Q: The target is a methylated-DNA--[protein]-cysteine S-methyltransferase from Methanocella sp. CWC-04, possibly one domain of it, and the binder is a nanobody. Here are the two starting chains, each numbered sequentially from its first residue.
Target sequence: MVLELEGDVIKKLSFQSEKPNIRRTSSEVVKDLEEYFDTGKIDMSKYRTDLSGLTEFEKRVLKATSDIPPGKTMAYSEVAKAAGNPGAARAVGNVLAKNPFPVIIPCHRVVAKNSIGGFTGDINVKIALLKLEGAIKQ
Starting nanobody: QVQLQESGGGLVQAGGSLRLSCAASGTSYKILYAGWYRQAPGKERELVAGILRNGYTDYADSVKSRFTISRDNAKNTVYLQMNSLKPEDTAVYYCAALTVDYIHGPYWGQGTQVTVSS

Computed backbone of the complex, before any changes:
């Protein structure tokens, strides 16, 4: 799945919790993504994503992942526990491999105990993002 | 749809130089991350060099000090300057790039052949 940019650029980042801030446009999301790739300091979890069609477990995994701040990491087993299913680390990996909004939902911050672990997309992108955030050294 | 066009490959003698280019088209967005990868016959594709939007670079140990990745944001183009080429550098070189409109990426180019003769 790609981030859909049509007409007004991002129609699938509509938020459900509170009335969307009408000043949050597609250009705001693009600007924040570009700033993130410049600094590694923009927390993209402020944007909500359309997770319709996912199971409750899948949504809990992505929510727990969204709570990991830039520069920090969690193990797959820690995400599984935060998602309410301790011992489901492999299932967490499967959910994150299918993350529909990479970077915005920061699956690159979930690592194995002794390795970078798996990734959505190219592992070298994951390593670059972790270095950018200062989560691993350059 | 984003398209990546590699150019600059060819045949060169050992010790020679080549400059690869990768131009992104079909998008109004700038490259966020780009990488040059290579694949020799019978081997897995490997990262050679990567560059972030802010200019941070990373290199494979085998090419450090010989290769330089760079970017021209005005042209939405990424370059690989390859100096002191060795026969071991012979491979198909692929450009990969990530843009805002394909964050799942990266996009991949078709590849350009580099052949270093002894």
């Amino acid at each position: 799945m790609v981030l859909e940019l049509e007409g007004d650029v991002i129609k699938k980042l509509s938020f459900q919790s509170e009335k969307p801030n009408i000043r949050r446009t597609s250009s705001e999301v693009v600007k924040d993504l570009e700033e993130y790739f410049d600094t590694g300091k923009i927390d993209m979890s402020k944007y909500r994503t359309d997770l319709s069609g996912l199971t409750e477990f899948e949504k809990r995994v992505l929510k727990a992942t969204s709570d990991i701040p830039p520069g920090k990491t969690m193990a797959y087993s820690e995400v599984a526990k935060a998602a309410g299913n301790p011992g489901a680390a492999r299932a967490v990996g499967n959910v994150l491999a299918k993350n529909p909004f990479p970077v915005i939902i920061p699956c690159h911050r979930v690592v194995a105990k002794n390795s970078i672990g798996g990734f959505t997309g190219d592992i070298n992108v994951k390593i670059a993002l972790l270095k950018l955030e200062g989560a691993i050294k350059q | 749809q984003v398209q990546l066009q590699e150019s600059g490959g060819g045949l060169v003698q050992a010790g020679g130089s080549l400059r690869l280019s990768c131009a992104a088209s079909g998008t109004s967005y700038k490259i966020l991350y780009a990488g040059w990868y290579r694949q020799a016959p019978g081997k897995e594709r490997e990262l050679v060099a990567g560059i972030l939007r802010n200019g941070y670079t990373d290199y494979a140990d085998s090419v450090k000090s010989r290769f330089t990745i760079s970017r021209d944001n005005a042209k939405n183009t990424v370059y690989l300057q390859m100096n002191s080429l060795k026969p071991e550098d012979t491979a198909v070189y692929y450009c990969a790039a990530l843009t805002v409109d394909y964050i799942h990426g990266p996009y991949w180019g078709q590849g350009t052949q580099v052949t270093v003769s002894s």
What is this protein, and where does the nanobody sit on it?

A: Enzymes of this family repair alkylated DNA by moving the alkyl group onto one of their own cysteines. The modelled site joins two helical stretches of the target. One offers Val30, Leu33, Glu34, Phe37 and Asp38; the other runs from Asn124 to Leu132 and includes Val125, Ala128 and Lys131. Loops add Met1, Asn99, Pro100, Pro102 and Asp122, with Gln138 at the chain's end. The surface is therefore largely oily, with charges scattered through it. All three CDRs of the nanobody touch it, helped by framework residues Tyr37 and Leu47.

Q: How far can the verdicts be trusted?

A: The structures are computed, and so is every verdict on binding, which is a prediction read from the modelled interface and not a measurement. "The reference" means the best design so far, starting with the nanobody above.

Q: The first trial makes three mutations in the nanobody: threonine in place of Ser28 and leucine in place of Arg53, in CDR1 and CDR2, and proline in place of Val100 in CDR3. What happens?

A: The predicted effect is positive, and all three mutations enter the reference. Arg53 had salt bridges with the target's Glu34 and Asp38 and also lay against Phe37. Leu53 gives up the charge pairs but still covers Glu34 and Phe37. Pro100 keeps the target's Val30 and loses Leu33, while residue 28 has no lasting contact either way. Perhaps an oily side chain suits the ring of Phe37 well enough to repay the lost charges, but the three mutations came together and none can be credited alone.

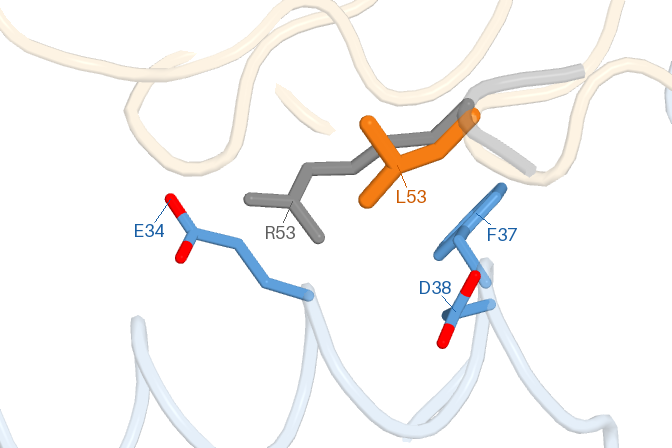
Leucine in place of the nanobody's Arg53, near target residues Glu34, Phe37 and Asp38; the old side chain is gray, the new one orange and the target's residues blue. Dashes in these pictures mark polar contacts in a single prediction; a bond that most other predictions lack is treated as absent in the text.

Q: Next, leucine in place of Asp101 in CDR3, as a single mutation.

A: Here the prediction is negative, and the reference stands. Asp101 has no lasting contact with the target in the reference. Leu101 gains a hydrogen bond between its backbone and that of the target's Val2, and the neighbouring Tyr102 comes to rest on Phe15. On paper those are gains, so the contacts do not explain the result.

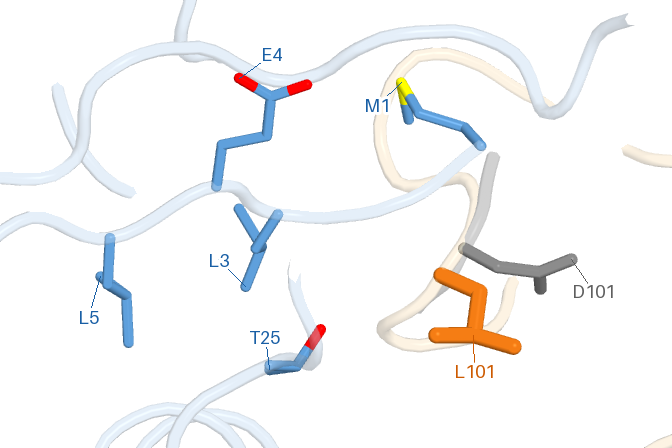
Leucine in place of the nanobody's Asp101, with target residues Met1, Leu3, Glu4, Leu5 and Thr25.

Q: The third trial puts proline in place of Tyr33 in CDR1.

A: The predicted effect is strongly negative, so Tyr33 stays. In the reference its ring lies against the target's Val125 and Ala128, on the second helical stretch. With Pro33 the model cannot place the nanobody reliably, so there are no new contacts to compare. A likely reason is that proline is too small to replace the broad aromatic surface of tyrosine.

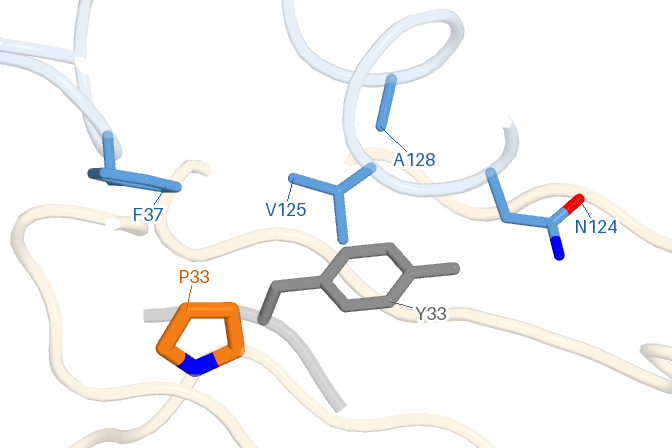
Proline in place of the nanobody's Tyr33, laid onto the earlier design's pose, with target residues Phe37, Asn124, Val125 and Ala128.

Q: What about serine in place of Asp58 in CDR2?

A: Negative again, by the prediction, and Asp58 is kept. It forms a salt bridge with the target's Lys131, whereas Ser58 has only a marginal contact with that lysine. Serine is small and uncharged, so it probably offers too little in exchange for the lost pairing.

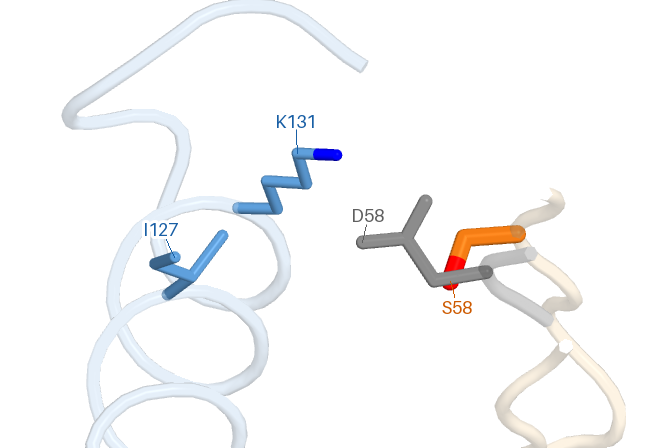
Serine in place of the nanobody's Asp58, with target residues Ile127 and Lys131.

Q: The fifth trial places leucine at Pro106, late in CDR3.

A: This time the predicted effect is positive, and Leu106 joins the reference. Pro106 touched the target's Asp122 in the starting design but had lost that contact by the time of this trial. Leu106 restores it. Since this is a single mutation, the gain belongs to it, and the larger side chain may simply fill the space better.

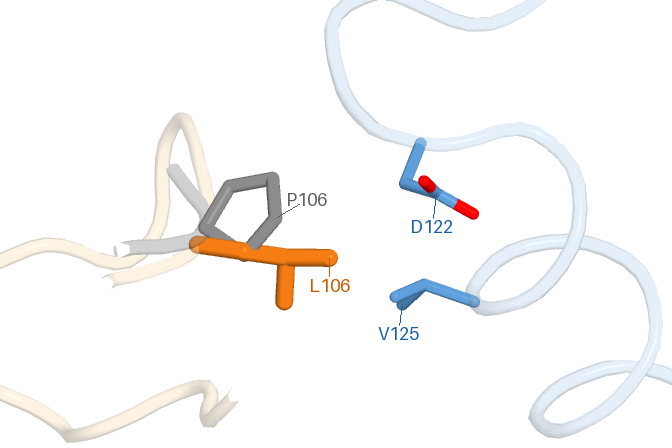
Leucine in place of the nanobody's Pro106, with target residues Asp122 and Val125.

Q: Now three mutations at once: serine in place of Tyr33, tryptophan in place of Leu52 and tryptophan in place of Pro100.

A: The prediction is strongly negative, and none is kept. In the reference, Tyr33 lies on the target's Val125 and Ala128, Leu52 on Ala128 and Leu132, and Pro100 on Val30. The changed nanobody has no reliable modelled placement, so its contacts cannot be read. Serine removes a ring while the tryptophans add bulk, and either could be at fault; the trial cannot separate them.

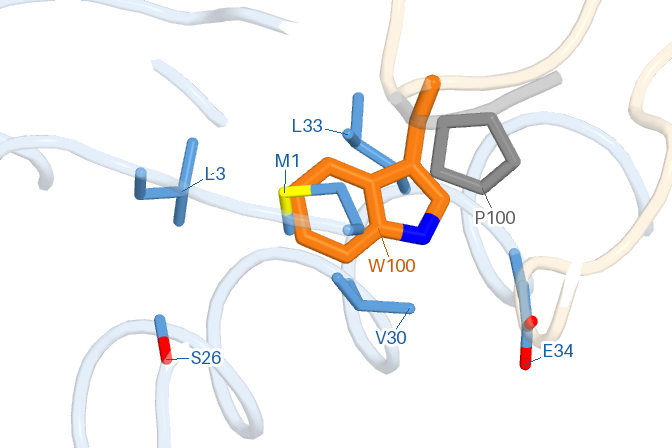
Tryptophan in place of the nanobody's Pro100, laid onto the earlier design's pose, with target residues Met1, Leu3, Ser26, Val30, Leu33 and Glu34.

Q: The next trial leaves Tyr33 alone. It combines tryptophan in place of Leu52, tyrosine in place of Pro100 and tyrosine in place of Asp101.

A: Once more the predicted effect is strongly negative, with the reference unchanged. Leu52 and Pro100 have the contacts just described, and Asp101 now rests on the target's Met1. The model again finds no dependable placement. All three replacements are large aromatics, so crowding is a plausible cause, though which position suffers most stays unknown.

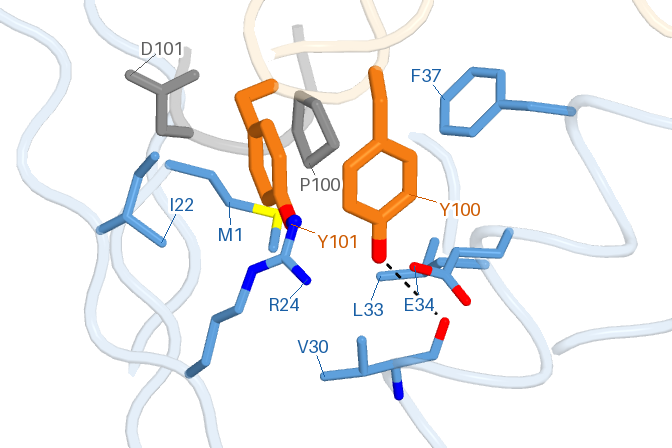
Tyrosines in place of the nanobody's Pro100 and Asp101, with target residues Met1, Ile22, Arg24, Val30, Leu33, Glu34 and Phe37.

Q: Trial eight uses phenylalanine in place of Tyr29, methionine in place of Tyr33 and leucine in place of Pro100.

A: The prediction comes out negative, and the reference is retained. Yet several contacts grow. Met33 reaches the target's Phe37 and Leu129 as well as Val125 and Ala128, and Leu100 touches Leu33 in addition to Val30. Against that, Phe29 trades Val30 for Met1, Leu52 loses Ala128 and Asp101 loses Met1. The contact list does not settle why the balance is unfavorable, and more contacts evidently need not mean a better prediction.

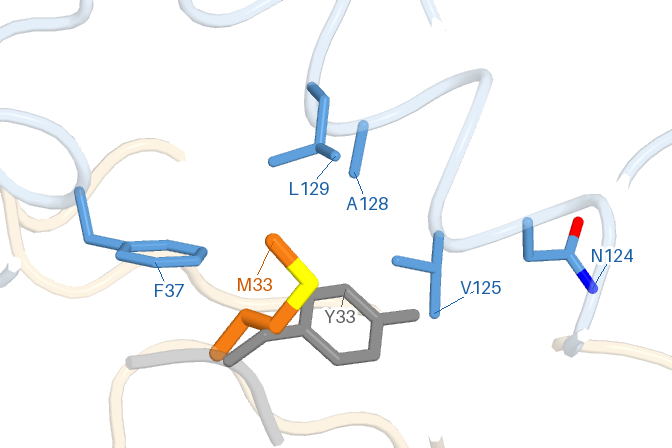
Methionine in place of the nanobody's Tyr33, with target residues Phe37, Asn124, Val125, Ala128 and Leu129.

Q: Then tryptophan in place of Tyr29, tyrosine in place of Asp58 and glutamine in place of Asp101.

A: A strongly negative effect is predicted, and all three are dropped. Trp29 keeps the target's Val30 and adds Glu34. Tyr58 still covers Lys131 but without the salt bridge, and Gln101 moves from Met1 to Phe15. Elsewhere, the nanobody's Tyr37 loses its hydrogen bond to Asp122, His104 loses one to the backbone of the target's Pro100, and the nanobody's Pro100 leaves Val30. The loss of several polar links may contribute, but no single mutation can be blamed.

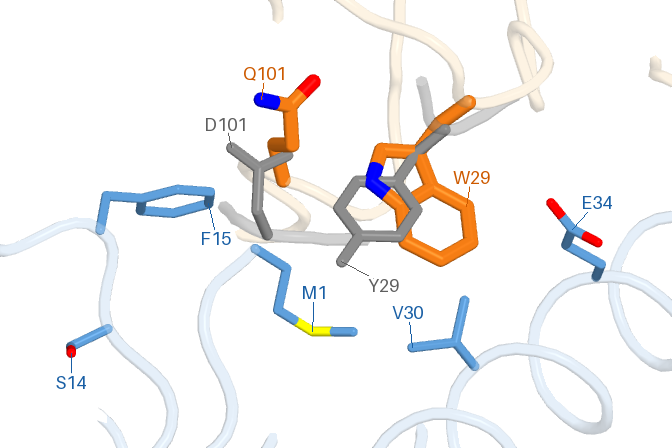
Tryptophan in place of the nanobody's Tyr29 and glutamine in place of its Asp101, with target residues Met1, Ser14, Phe15, Val30 and Glu34.

Q: Trial ten combines glycine in place of Asn54, leucine in place of Asp58 and leucine in place of Ile103.

A: The predicted effect is positive, and the reference takes on all three. Asn54 used its side chain to bond to the backbone of the target's Asp38; Gly54 instead makes a backbone-to-backbone hydrogen bond with Phe37. Leu58 swaps the salt bridge with Lys131 for contact with Asn124 and Ala128. Leu103 leaves Phe37, Pro102 and Val103 of the target for Leu33. His104 also gains a hydrogen bond to the backbone of Asn99, while Tyr33 loses Ala128. Oily contact at position 58 may make up for the missing charge pair, but the shares of the three mutations are not separable.

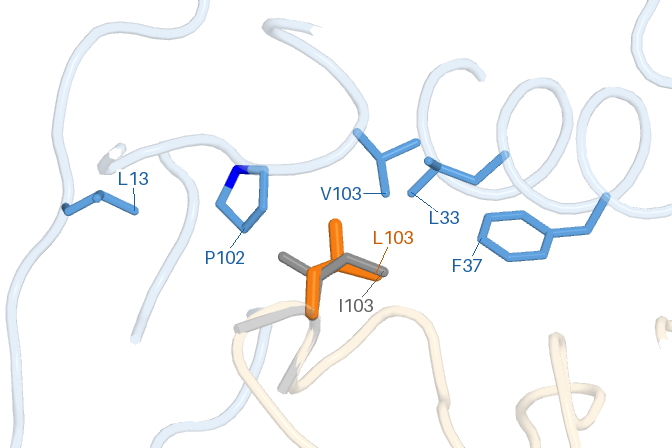
Leucine in place of the nanobody's Ile103, with target residues Leu13, Leu33, Phe37, Pro102 and Val103.

Q: Next comes asparagine in place of Tyr102 in CDR3.

A: The predicted effect is neutral, so the reference stays as it is. Neither Tyr102 nor Asn102 has a lasting contact with the target, which fits a position that matters little to this interface.

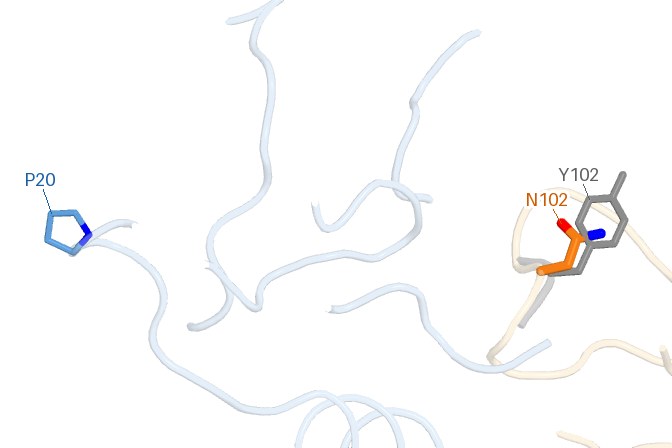
Asparagine in place of the nanobody's Tyr102, with target residue Pro20.

Q: And methionine in place of the newly introduced Leu103?

A: Neutral as well, by the prediction, and Leu103 remains. Leucine rests on the target's Leu33, methionine on its Phe37 and Val103. Both side chains are oily and of similar size, so this patch probably accepts either.

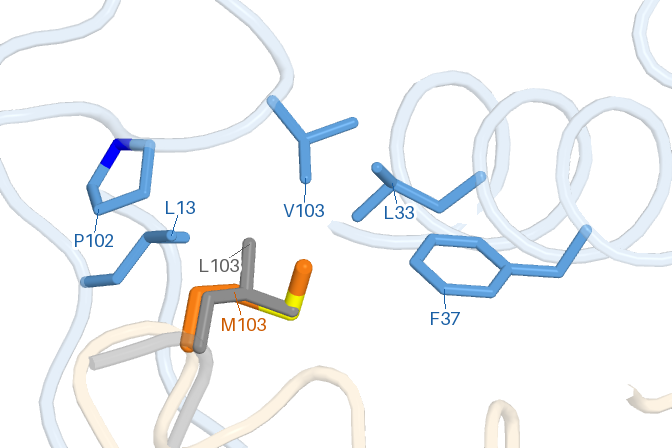
Methionine in place of the nanobody's Leu103, with target residues Leu13, Leu33, Phe37, Pro102 and Val103.

Q: Trial thirteen replaces three tyrosines: isoleucine for Tyr29, glycine for Tyr33 and asparagine for Tyr56.

A: The predicted effect is strongly negative, and the tyrosines stay. Ile29 has only a faint contact with the target's Val30, and Gly33 loses Val125. Tyr56 covers Lys131, Leu132 and Gln138, of which Asn56 keeps just a trace of Leu132. The whole modelled pose shifts too. Losing three aromatic rings at once is a reasonable explanation, without showing which one counts most.

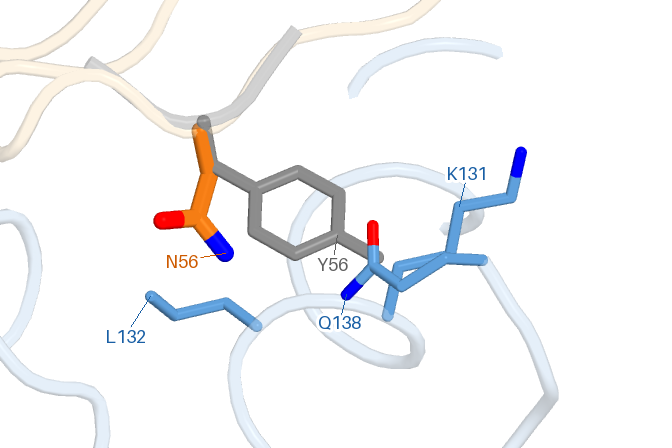
Asparagine in place of the nanobody's Tyr56, with target residues Lys131, Leu132 and Gln138.

Q: Now leucine in place of Tyr33, valine in place of Leu58 and tryptophan in place of Asp101.

A: The prediction is negative, and the reference holds. Leu33 keeps the target's Val125 and adds Phe37, and Trp101 gains Met1, Val2 and a backbone-to-backbone hydrogen bond with Phe15. Val58, however, drops Asn124 and Ala128 for a slight touch on Lys131. The hydrogen bonds made by Gly54 and His104 also disappear. The shorter valine may reach too little of the helix, but the other two mutations could be responsible as well.

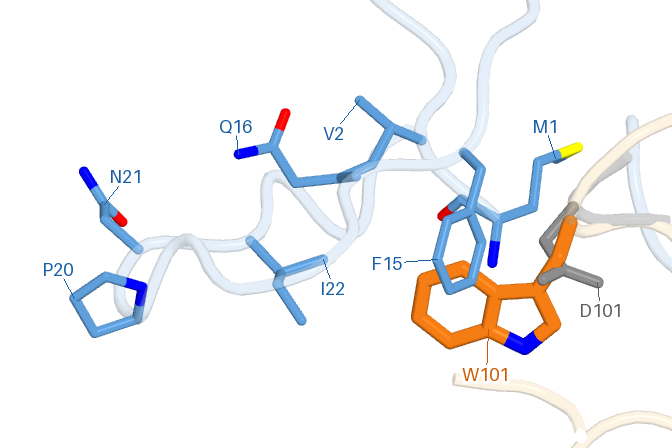
Tryptophan in place of the nanobody's Asp101, with target residues Met1, Val2, Phe15, Gln16, Pro20, Asn21 and Ile22.

Q: Trial fifteen puts glycine in place of Leu103.

A: A strongly negative effect is predicted for this single mutation, and Leu103 is kept. Gly103 leaves the target's Leu33 and only grazes Met1, Phe15, Gln16 and Ser17. The pose shifts, and the hydrogen bonds from Gly54 and His104 are lost. Glycine has no side chain to cover an oily patch, which probably matters here.

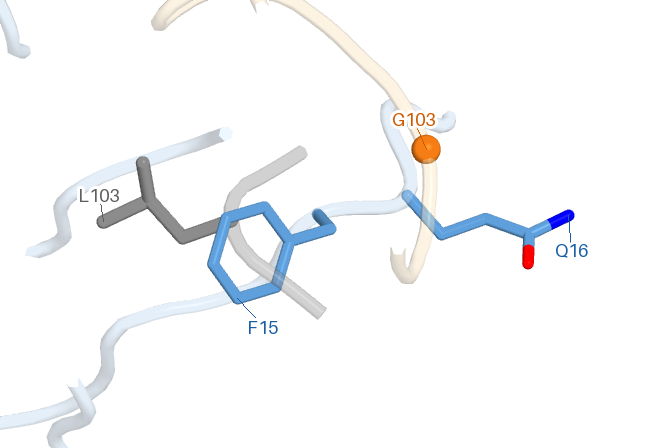
Glycine in place of the nanobody's Leu103, the old binder laid onto the new pose, with target residues Phe15 and Gln16.

Q: Which design stands at the end?

A: The reference from trial ten is the overall best, and its predicted improvement over the starting nanobody is large. It carries Thr28, Leu53, Gly54, Leu58, Pro100, Leu103 and Leu106.
Final nanobody: QVQLQESGGGLVQAGGSLRLSCAASGTTYKILYAGWYRQAPGKERELVAGILLGGYTLYADSVKSRFTISRDNAKNTVYLQMNSLKPEDTAVYYCAALTPDYLHGLYWGQGTQVTVSS

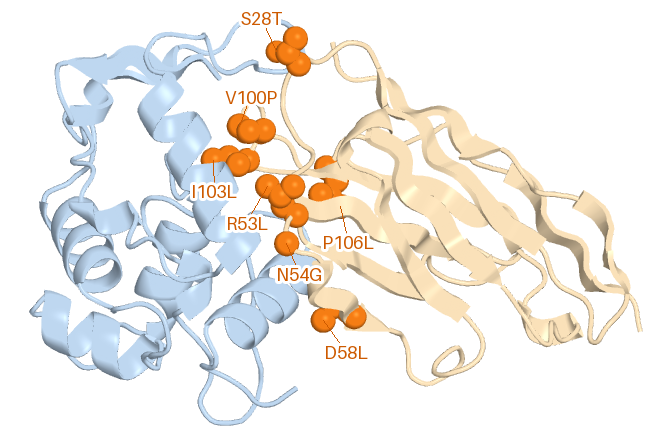
The whole final complex, with the target pale blue, the nanobody pale orange and the side chains that differ from the start shown as orange spheres.

Q: So what does this target want from a binder?

A: The predictions favor an aromatic and oily surface laid across the two helical stretches. Tyr33, against the target's Val125, is the clearest case: proline alone is strongly negative there, and serine, methionine, glycine and leucine all sit in trials that did worse. Tyr29 and Tyr56 are also best kept, though their replacements were only tried in company.

In CDR3, position 103 wants an oily side chain near the target's Leu33 and Phe37. Leucine and methionine are predicted equal, and glycine is to be avoided. Leu106, beside Asp122, is favored on its own evidence. In CDR2, leucine at 53 and 58 and glycine at 54 belong to successful combinations, so their separate worth is uncertain. At 58, serine did worse than the original aspartate, which suggests that a lost salt bridge needs something in return.

The predictions advise against large aromatics at positions 52 and 100 together, since both such trials left the nanobody without a reliable placement. Asp101 is best left alone: leucine there is negative by itself, for reasons the contacts do not show. Position 102 appears free to vary, at least to asparagine.